# A minibinder at the edge of a ferredoxin

The starting design was a 63-residue minibinder built from three strands and two helices, and it had no reliably predicted position on its target, a ferredoxin from Pseudomonadota. Every structure and outcome described here came from computation, with nothing measured at the bench.

Target sequence: MTGEAVLAPFKVEFAKQGRTIDVTSDQTVLSCAKKAGIKIPSSCSNGLCGTCKSKLVSGTINMHHNGGIRQREIDAGFFLPCCSKPLTDLIIER

Starting design: GPAHPFKIERLSRDRWRLTVREGRNVVMLPFKRPSREFIRRIAEAGSFEEAKAIVVEVARAQQ

Backbone model:
Amino acid sequence: MTGEAVLAPFKVEFAKQGRTIDVTSDQTVLSCAKKAGIKIPSSCSNGLCGTCKSKLVSGTINMHHNGGIRQREIDAGFFLPCCSKPLTDLIIER
Amino acid sequence: GPAHPFKIERLSRDRWRLTVREGRNVVMLPFKRPSREFIRRIAEAGSFEEAKAIVVEVARAQQ
Repeated sequence: MTGEAVLAPFKVEFAKQGRTIDVTSDQTVLSCAKKAGIKIPSSCSNGLCGTCKSKLVSGTINMHHNGGIRQREIDAGFFLPCCSKPLTDLIIER
Repeated sequence: GPAHPFKIERLSRDRWRLTVREGRNVVMLPFKRPSREFIRRIAEAGSFEEAKAIVVEVARAQQ
């Protein structure tokens, strides 16, 4: 009856930093990482510059980028946390 | 062909990656072994959203 959805968070692990945070499917990985003090390089934060580019080790994301990543890099397993939302738990090589 | 290009690549003996695209929207799944059924379902999906739902289903089953 109500239109409210309850979004269960996903566990997002930053493997090099040894940190795990909660991110829901309507949040970007970068926004939550910044709030939690996780170090990820960033500049534009809108998928244009590619500064936040990181490797996805495990899990599924939906990325809506603005040209900051080439198809070749996507094929190599890179993504942009600044414009990516998790669809599952993730492990990120950061 | 499908409205959503997809690519499945073998990275090593036990590692694969699926990428589904619609313009600048990309869904990425590293996974172990493709099944014929999974590949068929992705190929037969009628939309990017349908393909994305299948990817999520499979990804969660792997965790």

Each candidate was made from the best design up to that point, the current lead, and compared with it.

## Helix 2 and the end of strand 3

The first candidate changed F to L at position 48, in the binder's helix 2. With the starting design unplaced, F48 had no contacts to speak of. The mutation ranked lower and was dropped. The leucine version could not be placed with confidence either, so the interface offered no explanation.

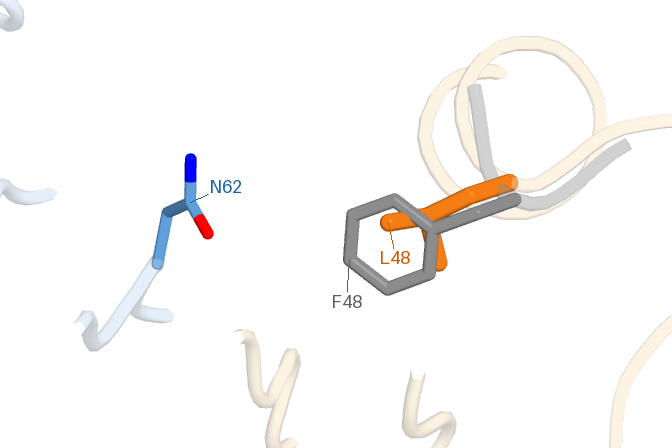
F to L at binder position 48 near target N62, with the old side chain in gray, the new one in orange and target residues in blue. These views use one predicted model apiece and draw its polar contacts as dashes; the description keeps to bonds found in a majority of the models.

Next came P to N at position 30, in strand 3, where the proline likewise had no defined partner. This was predicted to boost binding greatly, and it became the current lead. The binder now settled on the target, with N30 lying against target S58 and making a backbone hydrogen bond to target G59. Proline lacks an amide hydrogen and restricts the backbone, so removing it probably freed strand 3 to pair with the target strand running from T60 to H64.

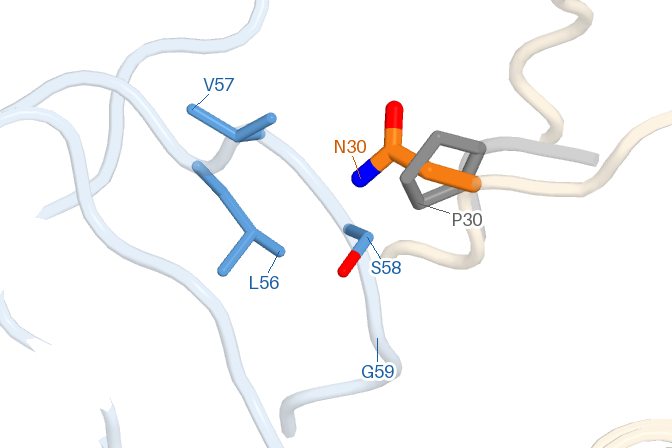
P to N at binder position 30, with target L56, V57, S58 and G59.

Back in helix 2, K to S at position 52 replaced a lysine that hydrogen-bonded to target N62. The change was expected to hurt and was not kept. Serine made no lasting contact, and binder N25 and V26 also lost their hydrogen bonds to N62, although binder A59 came to rest on target T60. Serine was presumably too short to reach across, and it is also a poorer helix former.

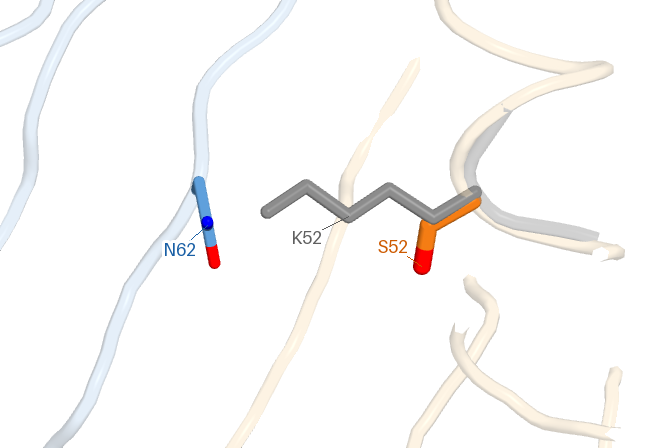
K to S at binder position 52, with target N62.

## The middle of strand 3 and the helix beside it

V to F at position 26 altered a residue whose backbone bonded to target N62 and M63, and whose side chain sat against target M63 and I74. The candidate ranked far lower, and the lead stood. No dependable pose remained. A β-branched valine suits a strand, and the phenyl ring was probably too large to fit while the two backbones stayed paired.

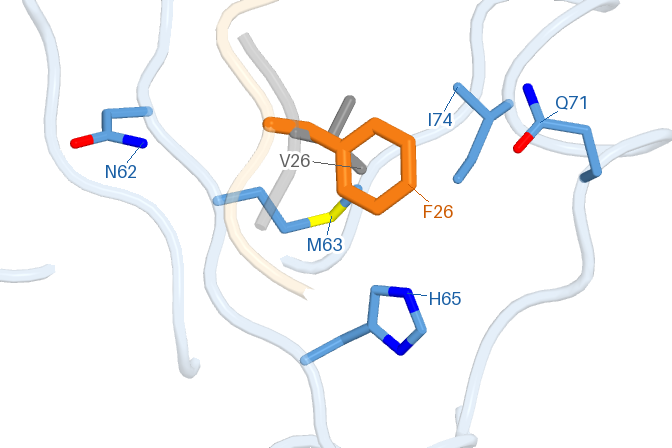
V to F at binder position 26, with target N62, M63, H65, Q71 and I74.

The following candidate combined N to E at position 25 with M to I at position 28. Binder N25 had hydrogen-bonded to target N62 and H64, while M28 had paired its backbone with target I61 and touched L56, I61, I74 and G77. Together the mutations were predicted to boost binding, and both were carried forward. E25 bonded to N62 and lay against N62 and H64. I28 kept the backbone pairing, but its side chain reached only I61 and I74. Binder A59 gained contact with target T60, while the bonds from binder V26 and K52 to N62 disappeared. This comparison alone could not apportion the credit.

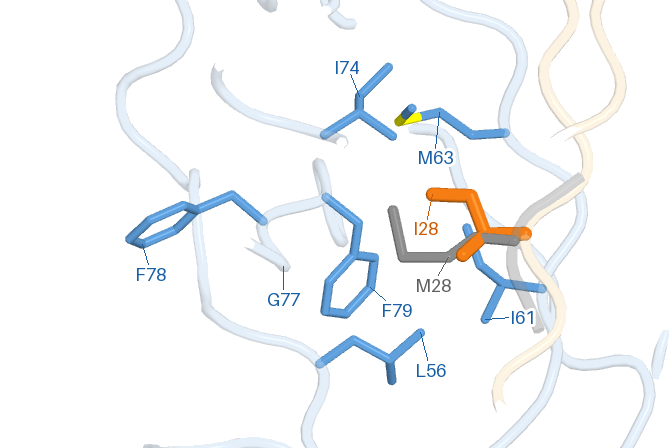
M to I at binder position 28, with target L56, I61, M63, I74 and neighbouring residues.

In helix 2, A to N at position 59 replaced the alanine resting on target T60. Predicted binding diminished sharply, so the alanine stayed. The asparagine did hydrogen-bond to T60 and touch target T88, but binder K7 lost its packing on target D75, and binder Q63 lost target T88 and D89. A larger side chain here may have shifted the whole binder, costing more than the local bond returned.

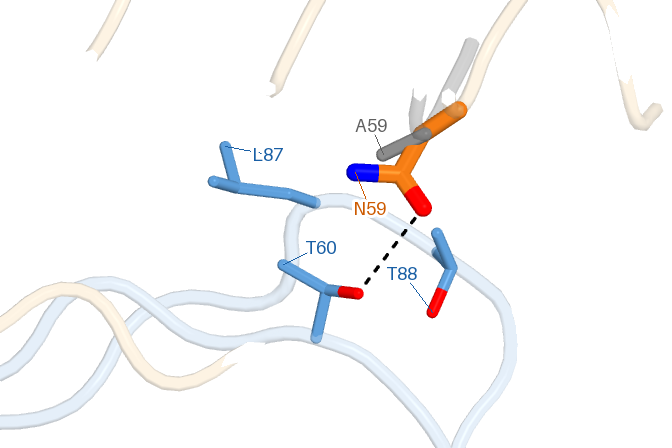
A to N at binder position 59, with target T60, L87 and T88.

I to M at position 28 restored the original residue in place of the isoleucine touching target I61 and I74. The ranking was essentially unchanged, and the lead kept I28. Methionine again reached target L56 and G77, and binder R17 regained G77, with no net benefit. Either hydrophobic residue seemed adequate, which pointed to E25 as the source of the double mutant's gain.

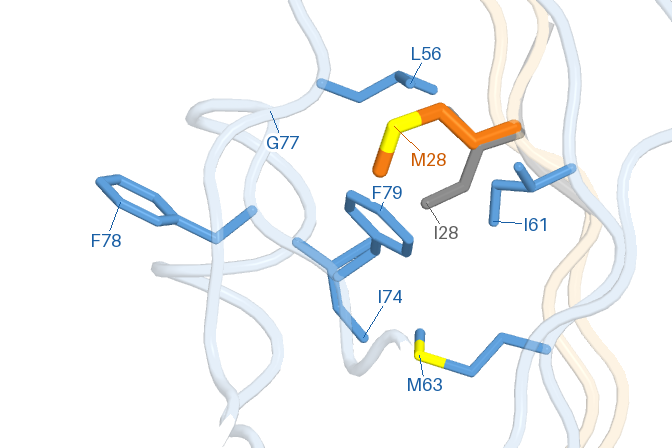
I to M at binder position 28, with target L56, I61, I74, G77 and neighbouring residues.

Then came E to V at position 25, where the glutamate bonded to target N62 and lay against N62 and H64. This was expected to hurt badly and was set aside. Valine retained only the contact with H64, and binder Q63 lost its bond to target D89. Asparagine and glutamate could both hydrogen-bond to N62, so a polar tip appeared to matter more here than valine's liking for strands.

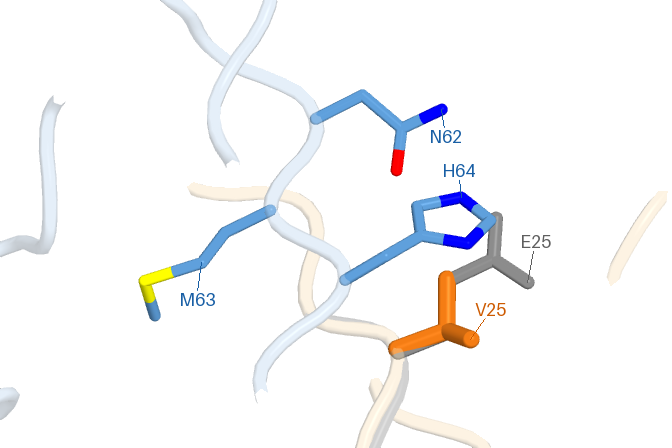
E to V at binder position 25, with target N62, M63 and H64.

## The flanks of the paired strand

L to D at position 29 changed a strand 3 residue that leaned on target T60. The candidate fell far below the lead in rank and was discarded. The model could no longer place the binder with confidence. Aspartate is a poor strand former, and its charge would be costly to shield from water against T60, so either effect may have undone the pairing.

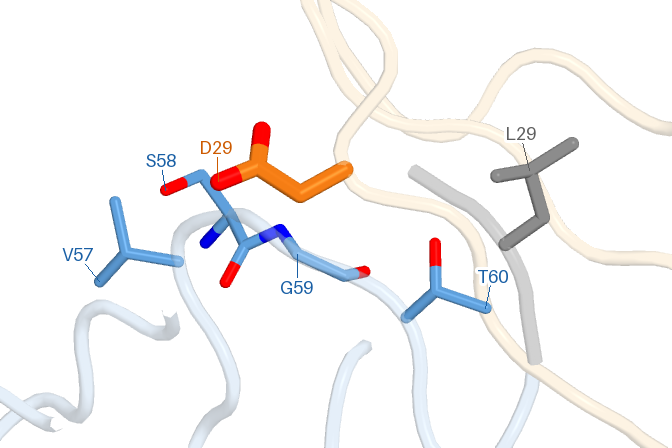
L to D at binder position 29, overlaid on the lead's pose, with target V57, S58, G59 and T60.

In the loop just before strand 3, the mutation was R to H at position 24. The arginine paired its backbone with target H65, lay against H65 and N66, and bonded to the backbone of N66. Predicted binding hardly moved, and R24 was retained. Histidine preserved the pairing and the packing, with a bond to the H65 backbone replacing the one to N66. The main chain seemed to be doing most of the work.

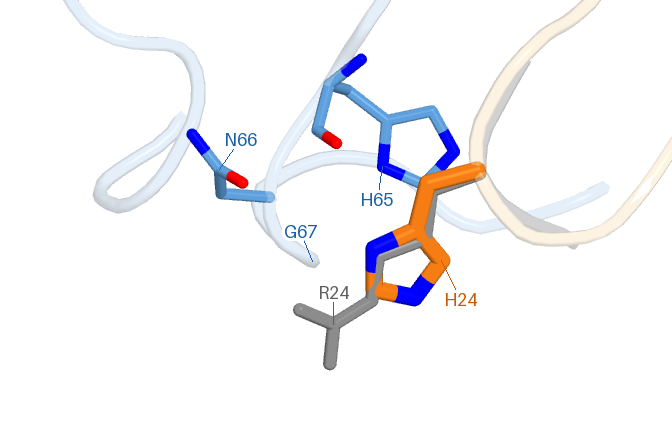
R to H at binder position 24, with target H65, N66 and G67.

A to Y at position 59 put an aromatic ring where alanine met target T60. It was predicted to diminish binding severely and went no further. The complex had no trustworthy pose. Taken with the asparagine result, this suggested that helix 2 came too close to the target here to accommodate much more than a methyl group.

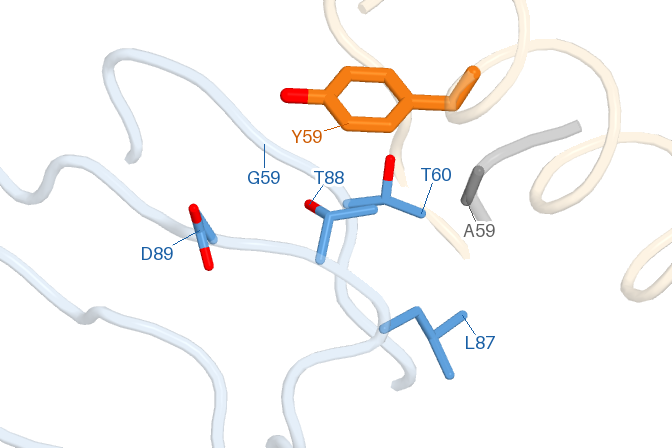
A to Y at binder position 59, with target G59, T60, L87, T88 and D89.

With R to L at position 24, the arginine against target H65 and N66 gave way to a nonpolar residue. The candidate ranked about level with the lead, which stayed as it was. Leucine lost the bond to the N66 backbone but still paired with H65 and touched both residues. Neither the positive charge nor that extra bond appeared necessary.

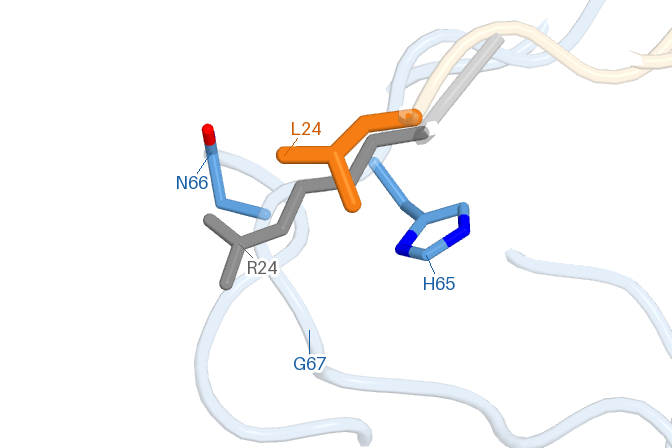
R to L at binder position 24, with target H65, N66 and G67.

Next door, E to G at position 25 removed the side chain that engaged target N62 and H64. The change was expected to hurt a great deal, and E25 remained. Glycine only grazed target M63 and H64. Binder R24 gained a bond to target N66, but binder Q63 lost its bond to target D89. As with valine, the missing bond to N62 was a likely cause, perhaps compounded by a more flexible strand.

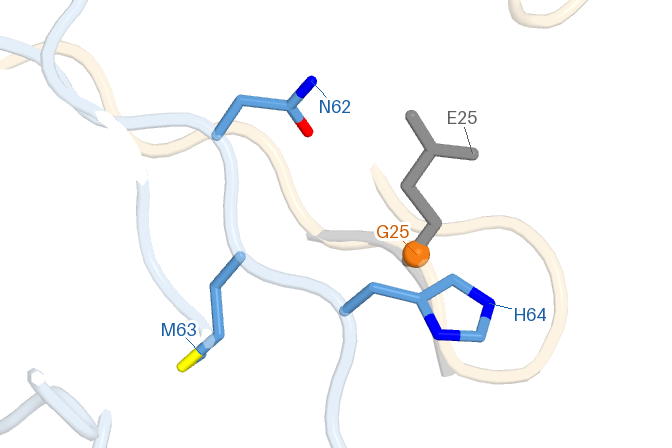
E to G at binder position 25, with target N62, M63 and H64.

## Across the binder's sheet

One candidate combined R to Q at position 15, R to H at position 21 and L to E at position 29. In strand 2, R15 had only brushed target V57 and R21 had hydrogen-bonded to target Q71, while L29 rested on target T60. The set ranked far lower, and none of it was kept. The binder again lacked a convincing pose. An acid at position 29 echoed the aspartate result, but the two arginine substitutions could also have contributed.

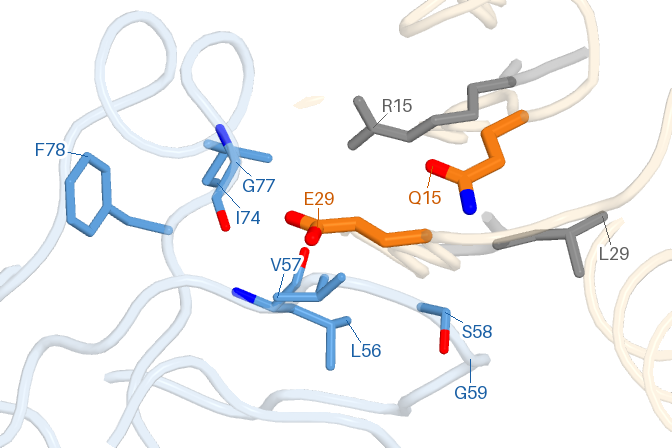
L to E at binder position 29 and R to Q at position 15, overlaid on the lead's pose, with target V57, S58, G59, I74 and neighbouring residues.

Another brought together K to R at position 7, N to D at position 30 and V to L at position 56. Binder K7, in strand 1, had formed a salt bridge with target D75. N30 had touched target S58 and bonded to the G59 backbone, and V56, in helix 2, had rested on target L87. The combination was predicted to diminish binding and was rejected. R7 kept the salt bridge and reached target Q71, and the new leucine still met L87. D30 held the backbone pairing but lost the S58 contact and the additional bond to G59. That loss was a plausible cause, though other contacts shifted too and no mutation was isolated.

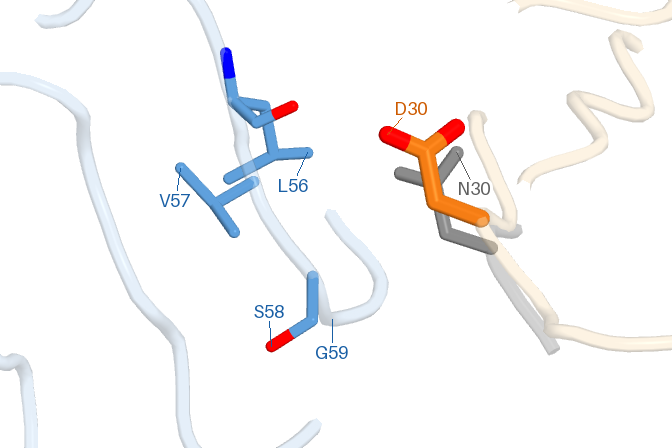
N to D at binder position 30, with target L56, V57, S58 and G59.

L to H at position 29 again replaced the leucine lying on target T60. This candidate ranked far higher and became the current lead. Histidine kept the packing and added a hydrogen bond to T60, while binder V27 lost contact with target N62. Threonine offers both a methyl and a hydroxyl, and a largely neutral imidazole could probably satisfy both, whereas leucine supplied only packing and the acids brought a charge.

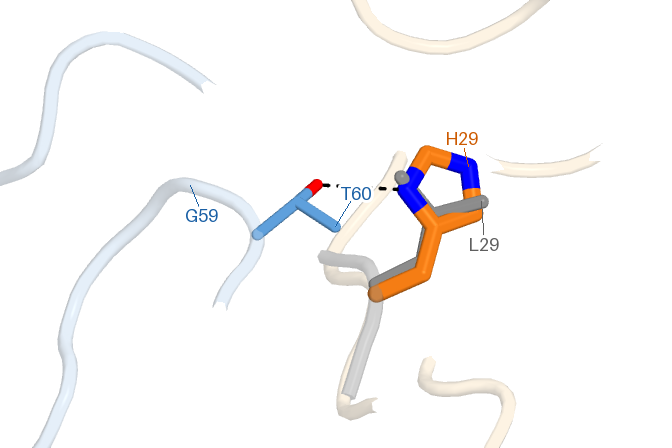
L to H at binder position 29, with target G59 and T60.

R to K at position 24 was then paired with H to L at position 29. R24 had been lying along target H65 and N66, and H29 had been bonded to target T60. The pair was expected to hurt, and the lead was unchanged. Lysine reproduced the arginine's contacts, while leucine touched T60 without the hydrogen bond. Given the tolerance already seen at position 24, losing the histidine was the likelier cause.

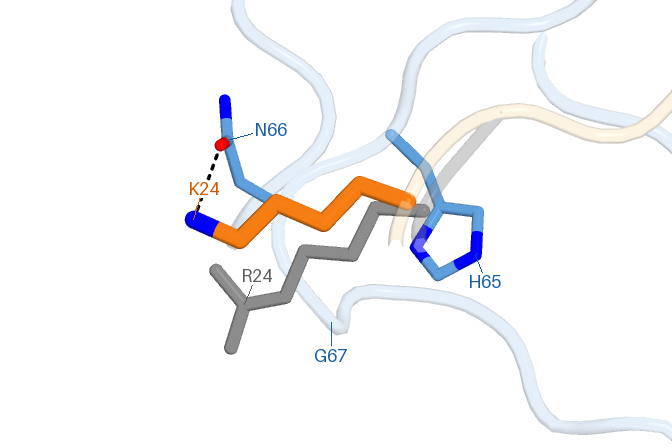
R to K at binder position 24, with target H65, N66 and G67.

Three mutations then came together: K to R at position 7, T to V at position 19 and Q to V at position 63. Binder K7 had bridged to target D75, and T19, in strand 2, had only skimmed target Q71 and I74. The terminal Q63 had touched target T88 and bonded to D89. The candidate was predicted to boost binding and took over as the current lead. R7 kept the salt bridge and lay against Q71 and D75, V19 settled onto I74, and V63 made no stable contact. Binder E9 also no longer sat close to the like charge of D75. A better fit against this target helix was a reasonable explanation, but no single mutation could be credited, and R7 had also appeared in a lower-ranking combination.

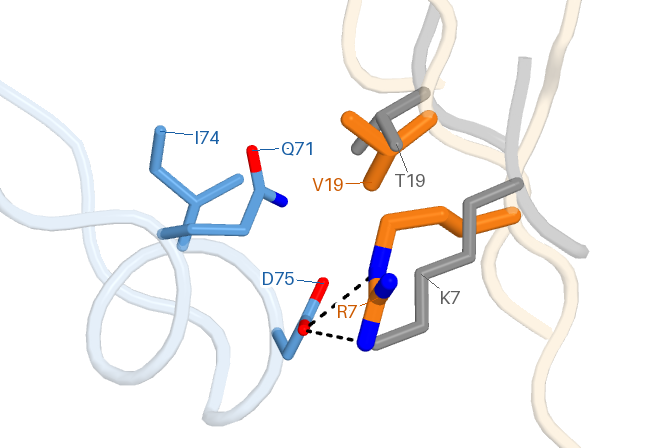
K to R at binder position 7 and T to V at position 19, with target Q71, I74 and D75.

## The whole interface

That last candidate was the best overall, ranking far above the start with a confidently predicted interface. It carried R7, V19, E25, I28, H29, N30 and V63.

Final design: GPAHPFRIERLSRDRWRLVVREGREVVIHNFKRPSREFIRRIAEAGSFEEAKAIVVEVARAQV

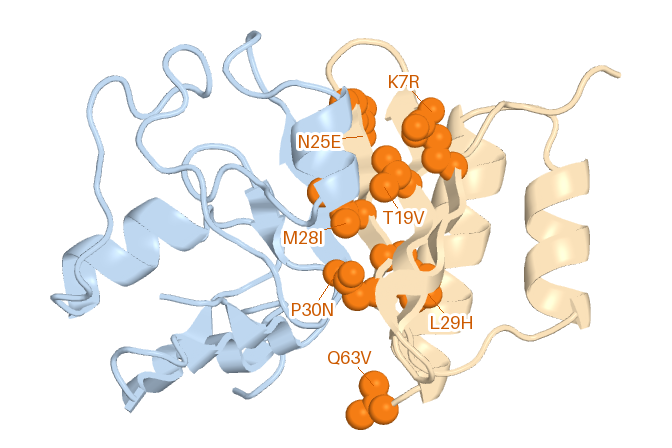
The final complex, with the target in pale blue, the binder in pale orange and side chains that differ from the start as orange spheres.

The predictions favored a binder that extended the target's sheet, with the backbones of binder positions 24, 26, 28 and 30 paired to target H65, M63, I61 and G59. Position 26 suited a compact valine against target M63 and I74, and position 28 accepted isoleucine or methionine. Between these, polar partners did best: glutamate at 25 for target N62 and H64, and histidine at 29 for target T60. Asparagine served well at 30, while position 24 tolerated varied side chains.

Around that strand, the favored design met the target helix with a basic residue at 7 for D75, R17 for the D75 backbone, valine at 19 for I74 and R21 for Q71, although none of these was tested alone. On the binder's helix 2, V56 covered target L87, position 59 needed to stay small, and lysine was preferred to serine at 52. The models argued against proline at 30, a bulky ring at 26, an acid at 29, anything larger than alanine at 59, and a residue at 25 unable to hydrogen-bond to target N62.